# Side-chain swaps in a minibinder against RidA

A histidine in a glycine-rich loop was the landmark of this site on RidA, a bacterial enamine deaminase. A 73-residue minibinder was modelled against that loop and two neighbouring ones. Every structure and binding outcome described here was computed, and none was measured.

Target sequence: MSGPAGTPRTGRAVQVPGLHHGGAPIPMAARVGPLLVSGGVLGQDPETGEVPADAGEQVRLVFANVRRVLAAGGATTADVAKLTFFVRDRSVRAAIDEQWLAMFPDEADRPARHTLTTELAPAFAVQCEVLAFVADRE

Starting binder: NNLKVEFKVVKFENNEGYIAYGLDATYIYNGEKETKFYYLTPEKEGKETDEEIKRAFERFARKIDRYLKRLLR

Co-folded model of the target and the binder:
């Protein structure tokens, strides 16, 4: 079962109000057919712009912003194939685990996950990339 | 004591290698001080001068300052 055949997509860019890459000419995510992939999803508050100093609060915001990116791209957490985390320091793993288990409580239905240690600008403790696939639903 | 808010525009290189701007807001209340960082959305995709960006964000920061002072009265 598929949606209307032949409807052209007028643009792949997916924007989320209040989320951005500081003037870089890139969207928050892109959708190409059923495929939704993001750039770096940060722990920024989309209403105020705050990036909390506390890394755990940044992680909470990252997961909230992942939900916002998914919704803006016409997807839900059920469509997530993989989350990739980029962290300054692995001490945030427990905070990521807490939010991860809350978002994906069913062990049999968890997406792939990978974490890389990398240099981030000083304000950011963590960022996430989302890979989602929106299959036809029946 | 009243709330005092001090603002500083921060210019930095973001994770994508672009020049970006943040705002350090230092809130001082009853001798206690806290600094929060705000990642600022540019009004144009990097086309404004540094001074135009700075002034726009200073206007935004003054709006926040007035709002907070009303809430704390």
């Amino acid at each position: 079962m598929s949606g209307p055949a032949g409807t052209p997509r007028t643009g792949r860019a997916v924007q989320v109000p209040g989320l951005h890459h500081g003037g870089a000419p890139i969207p928050m995510a892109a959708r190409v057919g059923p495929l939704l992939v993001s750039g770096g999803v940060l722990g920024q508050d989309p209403e105020t712009g705050e990036v909390p100093a506390d890394a755990g609060e940044q992680v909470r915001l990252v997961f909230a912003n992942v939900r916002r990116v998914l919704a803006a791209g016409g997807a839900t957490t059920a469509d997530v194939a993989k989350l990739t985390f980029f962290v300054r320091d692995r001490s945030v793993r427990a905070a990521i685990d807490e939010q991860w288990l809350a978002m994906f409580p069913d062990e049999a239905d968890r997406p792939a996950r990978h974490t890389l240690t990398t240099e981030l600008a000083p304000a950011f403790a963590v960022q996430c990339e989302v890979l989602a696939f929106v299959a036809d639903r029946e | 004591n009243n709330l005092k808010v001090e603002f500083k525009v921060v210019k930095f290189e973001n994770n994508e290698g672009y020049i970006a701007y943040g705002l350090d807001a230092t809130y001082i209340y009853n001798g206690e001080k806290e600094t929060k960082f705000y990642y600022l959305t540019p009004e144009k995709e990097g086309k404004e001068t540094d001074e135009e960006i700075k002034r726009a964000f200073e206007r935004f920061a003054r709006k926040i300052d007035r709002y907070l002072k009303r809430l704390l009265r």

The histidine was target H20. The binder's third strand ran along the target's 47–51 loop, with binder F37 and Y39 making backbone hydrogen bonds to target V51 and G49. Binder residues 12–18 reached the H20 loop and the target's 120–124 loop. Each mutant was compared with the parent sequence, the best design at that point.

## F12->G and Y39->H

This pair was predicted to diminish binding severely. In the parent sequence, F12 on the first strand lay against target A121 and F124, while Y39 sat among target H20, G22, L42 and F124. The mutant could not be placed reliably, perhaps because both rings meeting F124 had changed at once.

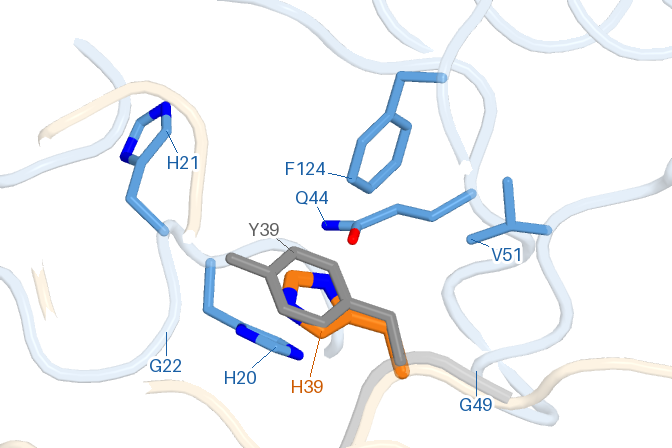
Y39->H near target H20, G22 and F124, with the old side chain gray, the new one orange and target residues blue. Only one of the repeated predictions is pictured each time, with dashes for its possible hydrogen bonds; the text follows the consensus of the predictions, so the two can differ.

## N15->P and A20->S

These swaps were predicted to be damaging. Binder loop residue N15 had touched target L120 and hydrogen-bonded to Q127 and the A121 backbone. Proline, which has no donor, kept no stable contact. On the second strand, S20 gained a bond to the target G22 backbone, apparently too little to compensate.

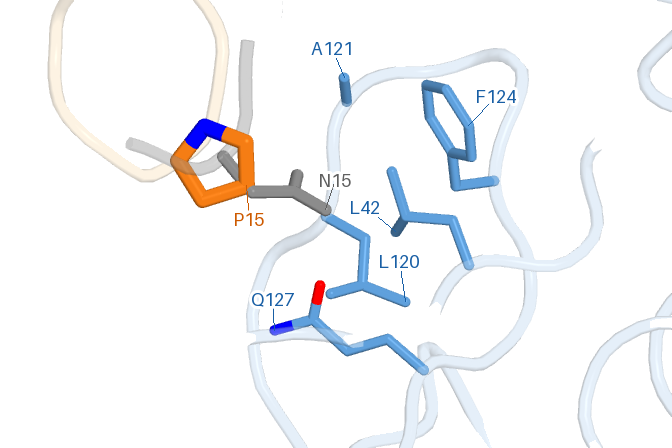
N15->P beside target L120, A121 and Q127.

## Y18->F and Y38->Q

The combination was predicted to be very damaging. Y18, on the second strand, had rested on target A24 and P25, and Y38 had covered target T48, G49 and E50. No dependable binding position emerged, so contacts could not show which swap mattered.

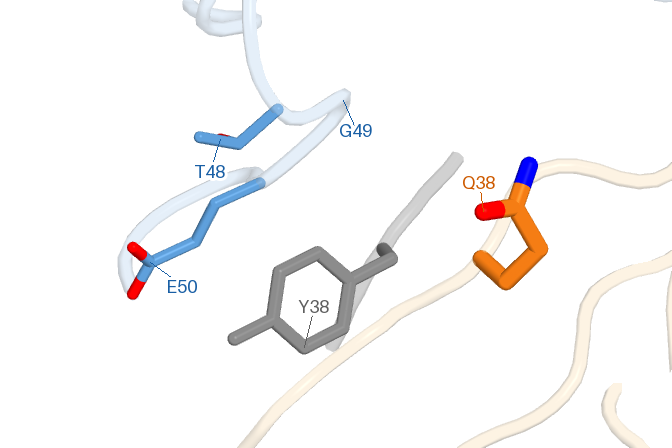
Y38->Q, laid onto the parent's pose, with target T48, G49 and E50.

## Y39->H and P42->N

This mutant was predicted to diminish binding. H39 held on to target H20, F124 and G49 and added a hydrogen bond to Q44, but lost L42 and the bond to the G22 backbone. Histidine was probably too short to stand in for tyrosine. In the following binder loop, N42 touched target G23 as well as G22, while binder E16 left target H21.

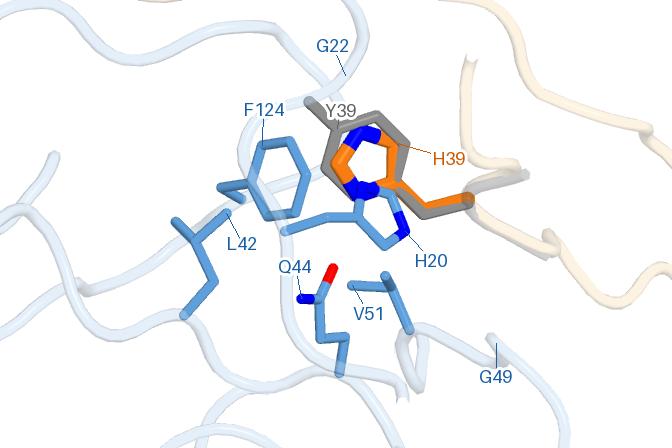
Y39->H among target H20, G22, L42 and Q44.

## E16->Q and Y39->H

Together these were predicted to be damaging. Q16, in a binder loop, kept target A24 and I26 but lost H21, and H39 again traded G22 and L42 for Q44. The recurrence pointed to Y39->H, although that swap was never made alone.

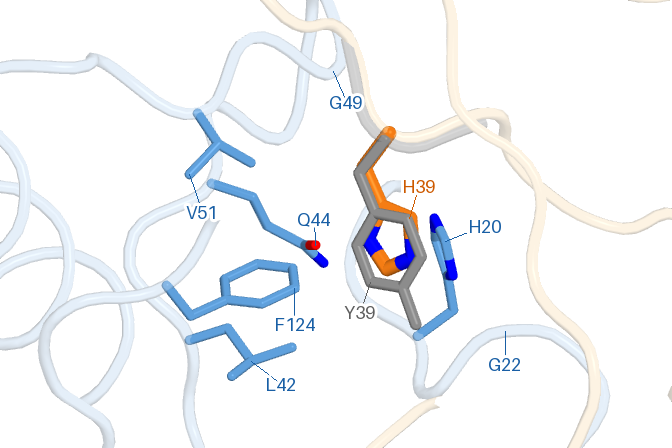
Y39->H with target G22, L42, Q44 and F124.

## Y38->F and T41->E

These swaps were predicted to boost binding greatly, and both entered the parent sequence. F38 covered target T48, G49 and E50 as tyrosine had, suggesting that the hydroxyl was dispensable. Loop residue E41 stayed against target H20 without threonine's hydrogen bond, and Y67 on the binder helix gained contact with target T48. Such modest changes did not fully explain the gain or assign it to either swap.

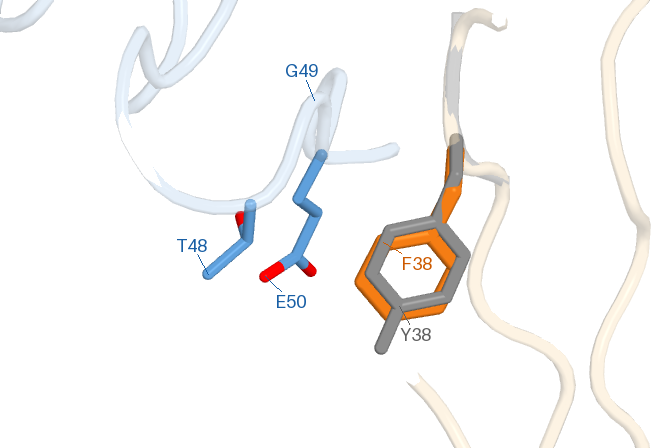
Y38->F against target T48, G49 and E50.

## N15->Q and E41->P

The pair was predicted to be tolerated, with no clear gain, and was not kept. Q15 preserved the contacts with target L120 and A121 and bonded to the E119 backbone in place of Q127. P41 only grazed target H20, but binder P42 now met that ring and may have compensated.

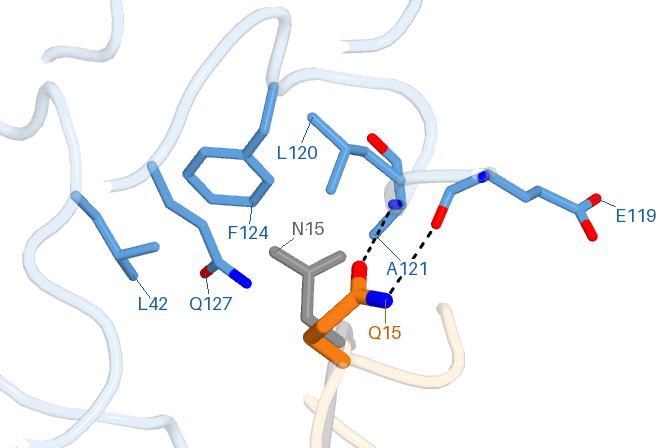
N15->Q near target E119, L120, A121 and Q127.

## F38->H and E41->W

This mutant was predicted to diminish binding sharply. H38 hydrogen-bonded to the target T48 backbone, and W41 spread over target H20, G22 and G23. Meanwhile binder P42, E45 and K63 lost target G22, P25 and E47, respectively. The bulky indole may have displaced its loop, or a polar ring may have suited position 38 poorly.

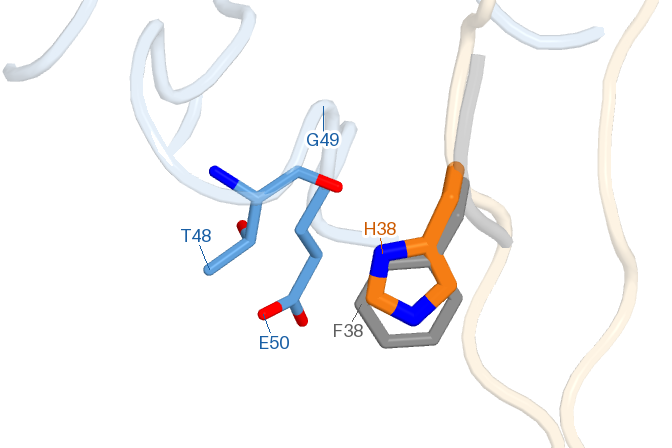
F38->H beside target T48, G49 and E50.

## K36->R and R55->K

These swaps were predicted to be advantageous and were carried forward. R36, on the third strand, kept the salt bridge to target E50 and also lay against that residue, as a broad guanidinium group can. Binder P42 gained target G23, while binder F12 lost F124. Helix position 55 had no lasting target contact either way, making R36 the likelier, though unproven, contributor.

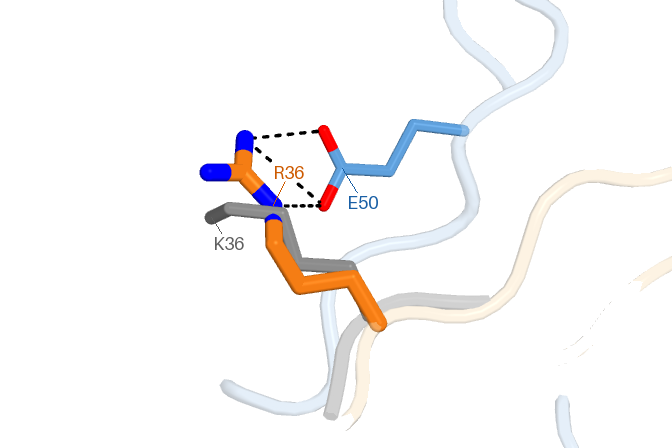
K36->R with target E50.

## G46->H and Y67->L

The two were predicted to be highly damaging. Loop residue H46 gained a backbone hydrogen bond with target G23 and contact with P25, but L67 no longer held target T48. Losing either the tyrosine's reach or the glycine's flexibility could have outweighed the additions.

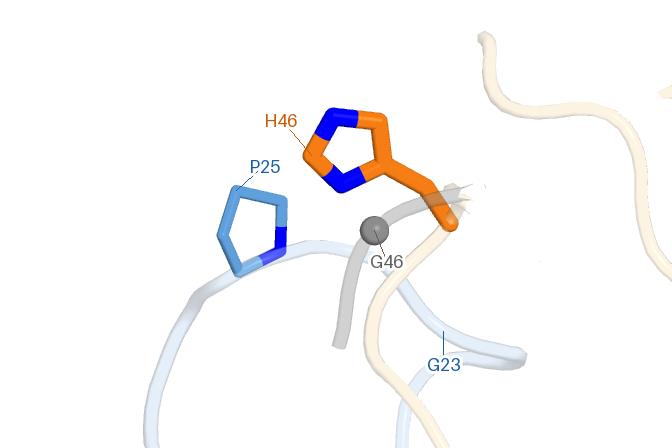
G46->H near target G23 and P25.

## F57->L

This single swap was predicted to boost binding and joined the parent sequence. Neither side chain at this helix position made a persistent target contact, so the interface offered no explanation. Leucine may have fitted better within the binder itself.

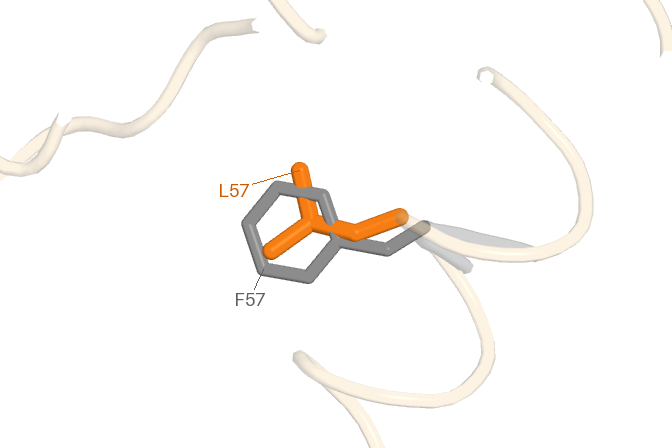
F57->L, with no target residue near enough to draw.

## Y18->R and F37->M

These swaps were predicted to diminish binding greatly. R18 only skimmed target A24 and P25, where the tyrosine ring had rested. M37 retained the backbone pairing with target V51 but shifted from A123 to F124. Both small nonpolar patches may have preferred a flat ring to a flexible chain.

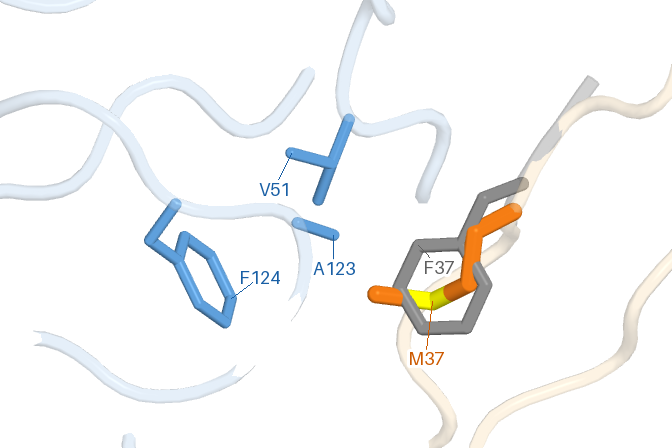
F37->M among target V51, A123 and F124.

## L40->M

The swap was predicted to be neutral, and the parent sequence stood. Both side chains in this binder loop merely brushed target H20, and a new contact between binder A20 and target G22 brought no evident benefit.

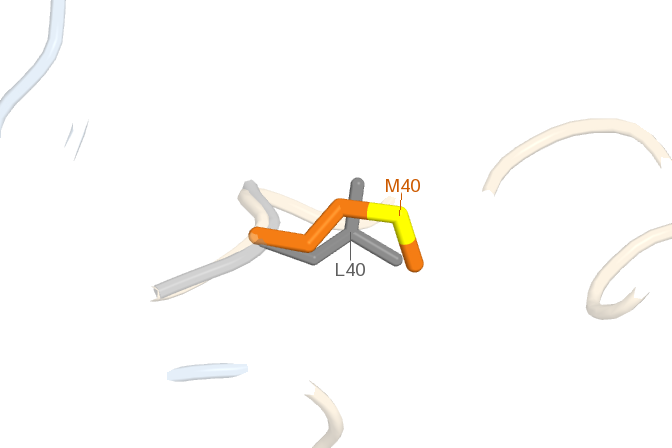
L40->M, with no target residue within drawing range.

## Y18->W and Y67->S

This pair was predicted to be severely damaging. W18 kept target A24 and P25 and extended to G23, whereas the short S67 lost target T48. A second large setback involving Y67 suggested that its contact mattered, though tryptophan's bulk could also have been responsible.

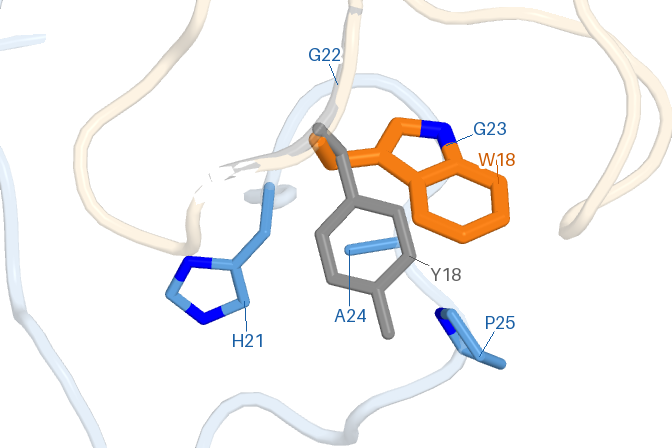
Y18->W against target G23, A24 and P25.

## F60->Y

This swap was predicted to leave binding about unchanged and was not retained. The added hydroxyl let this helix residue hydrogen-bond to the target T48 backbone, but binder F38 lost target G49, possibly cancelling the benefit.

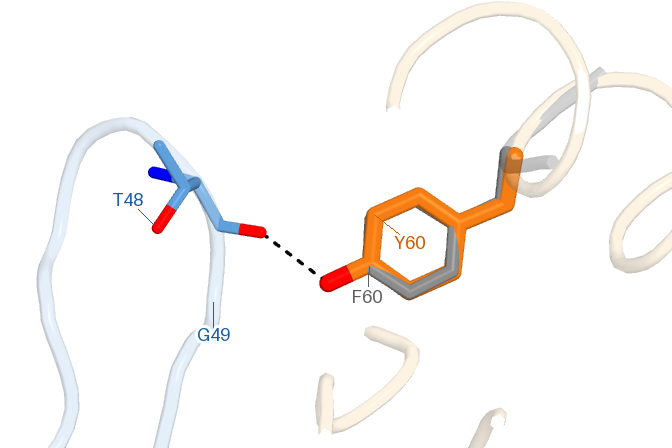
F60->Y beside target T48 and G49.

## E13->L and K63->M

The mutant was predicted to diminish binding steeply. Position 13, on the first strand, stayed at the fringe of target A121. On the helix, methionine could not replace lysine's hydrogen bond to the target E47 backbone. Removing that bond and a positive charge beside an acidic loop seemed the likelier cause.

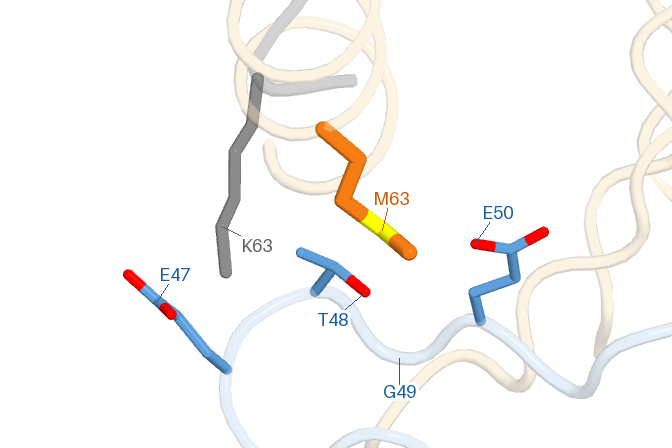
K63->M near target E47, T48 and E50.

## E16->N and I19->M

These swaps were predicted to be tolerated, without enough change to be kept. N16 retained target I26 but lost H21, and M19 on the second strand remained marginal to target G22. Binder F12 regained target F124. The contact between position 16 and H21 thus appeared dispensable.

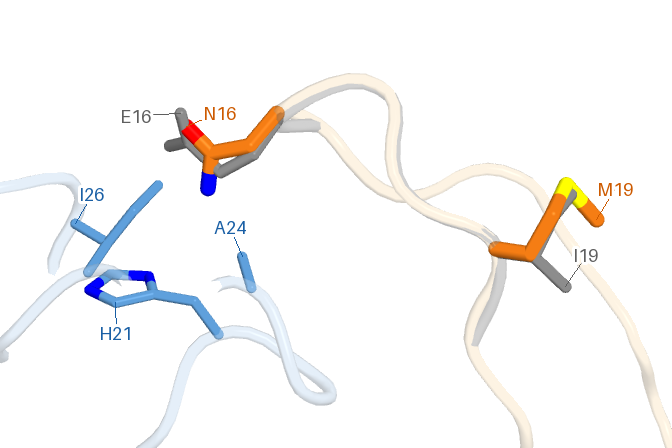
E16->N and I19->M with target H21, A24 and I26.

## What the predictions favored

The best design carried K36->R, Y38->F, T41->E, R55->K and F57->L. It was predicted to bind far better than the start, with a confidently modelled interface.

Final binder: NNLKVEFKVVKFENNEGYIAYGLDATYIYNGEKETRFFYLEPEKEGKETDEEIKKALERFARKIDRYLKRLLR

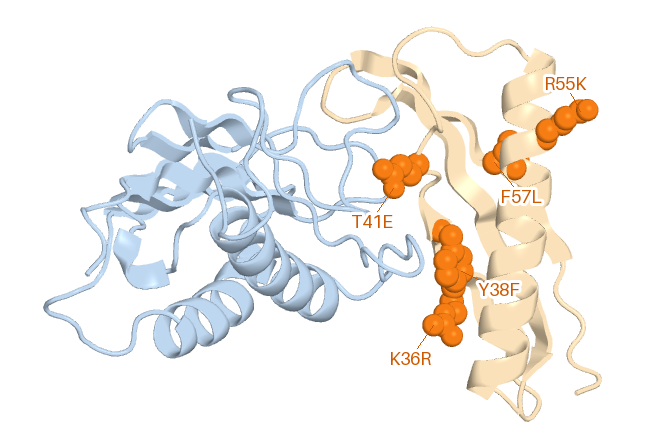
The final complex, with the target pale blue, the binder pale orange and side chains that differ from the start as orange spheres.

The predictions favored an aromatic binder strand paired with the backbone of target G49 and V51: F37 against V51 and A123, F38 across T48 to E50, and Y39 reaching H20, G22 and F124. Around the target's acidic loop they favored positive side chains, R36 at E50 and K63 at E47, along with the Y67 ring at T48. Elsewhere, the preferred designs had tyrosine at binder position 18 over target A24 and P25, an amide at 15 for the target A121 backbone, and leucine at 57, away from the interface. Binder positions 16, 19, 40, 41 and 60 allowed some variety.

The predictions argued against polar residues at 38, histidine at 39, proline at 15, tryptophan at 41, and replacing binder F12, Y18, F37, K63 or Y67, although each of these warnings came from paired swaps. New contacts with the target's histidine loop generally failed to make up for losing those anchors.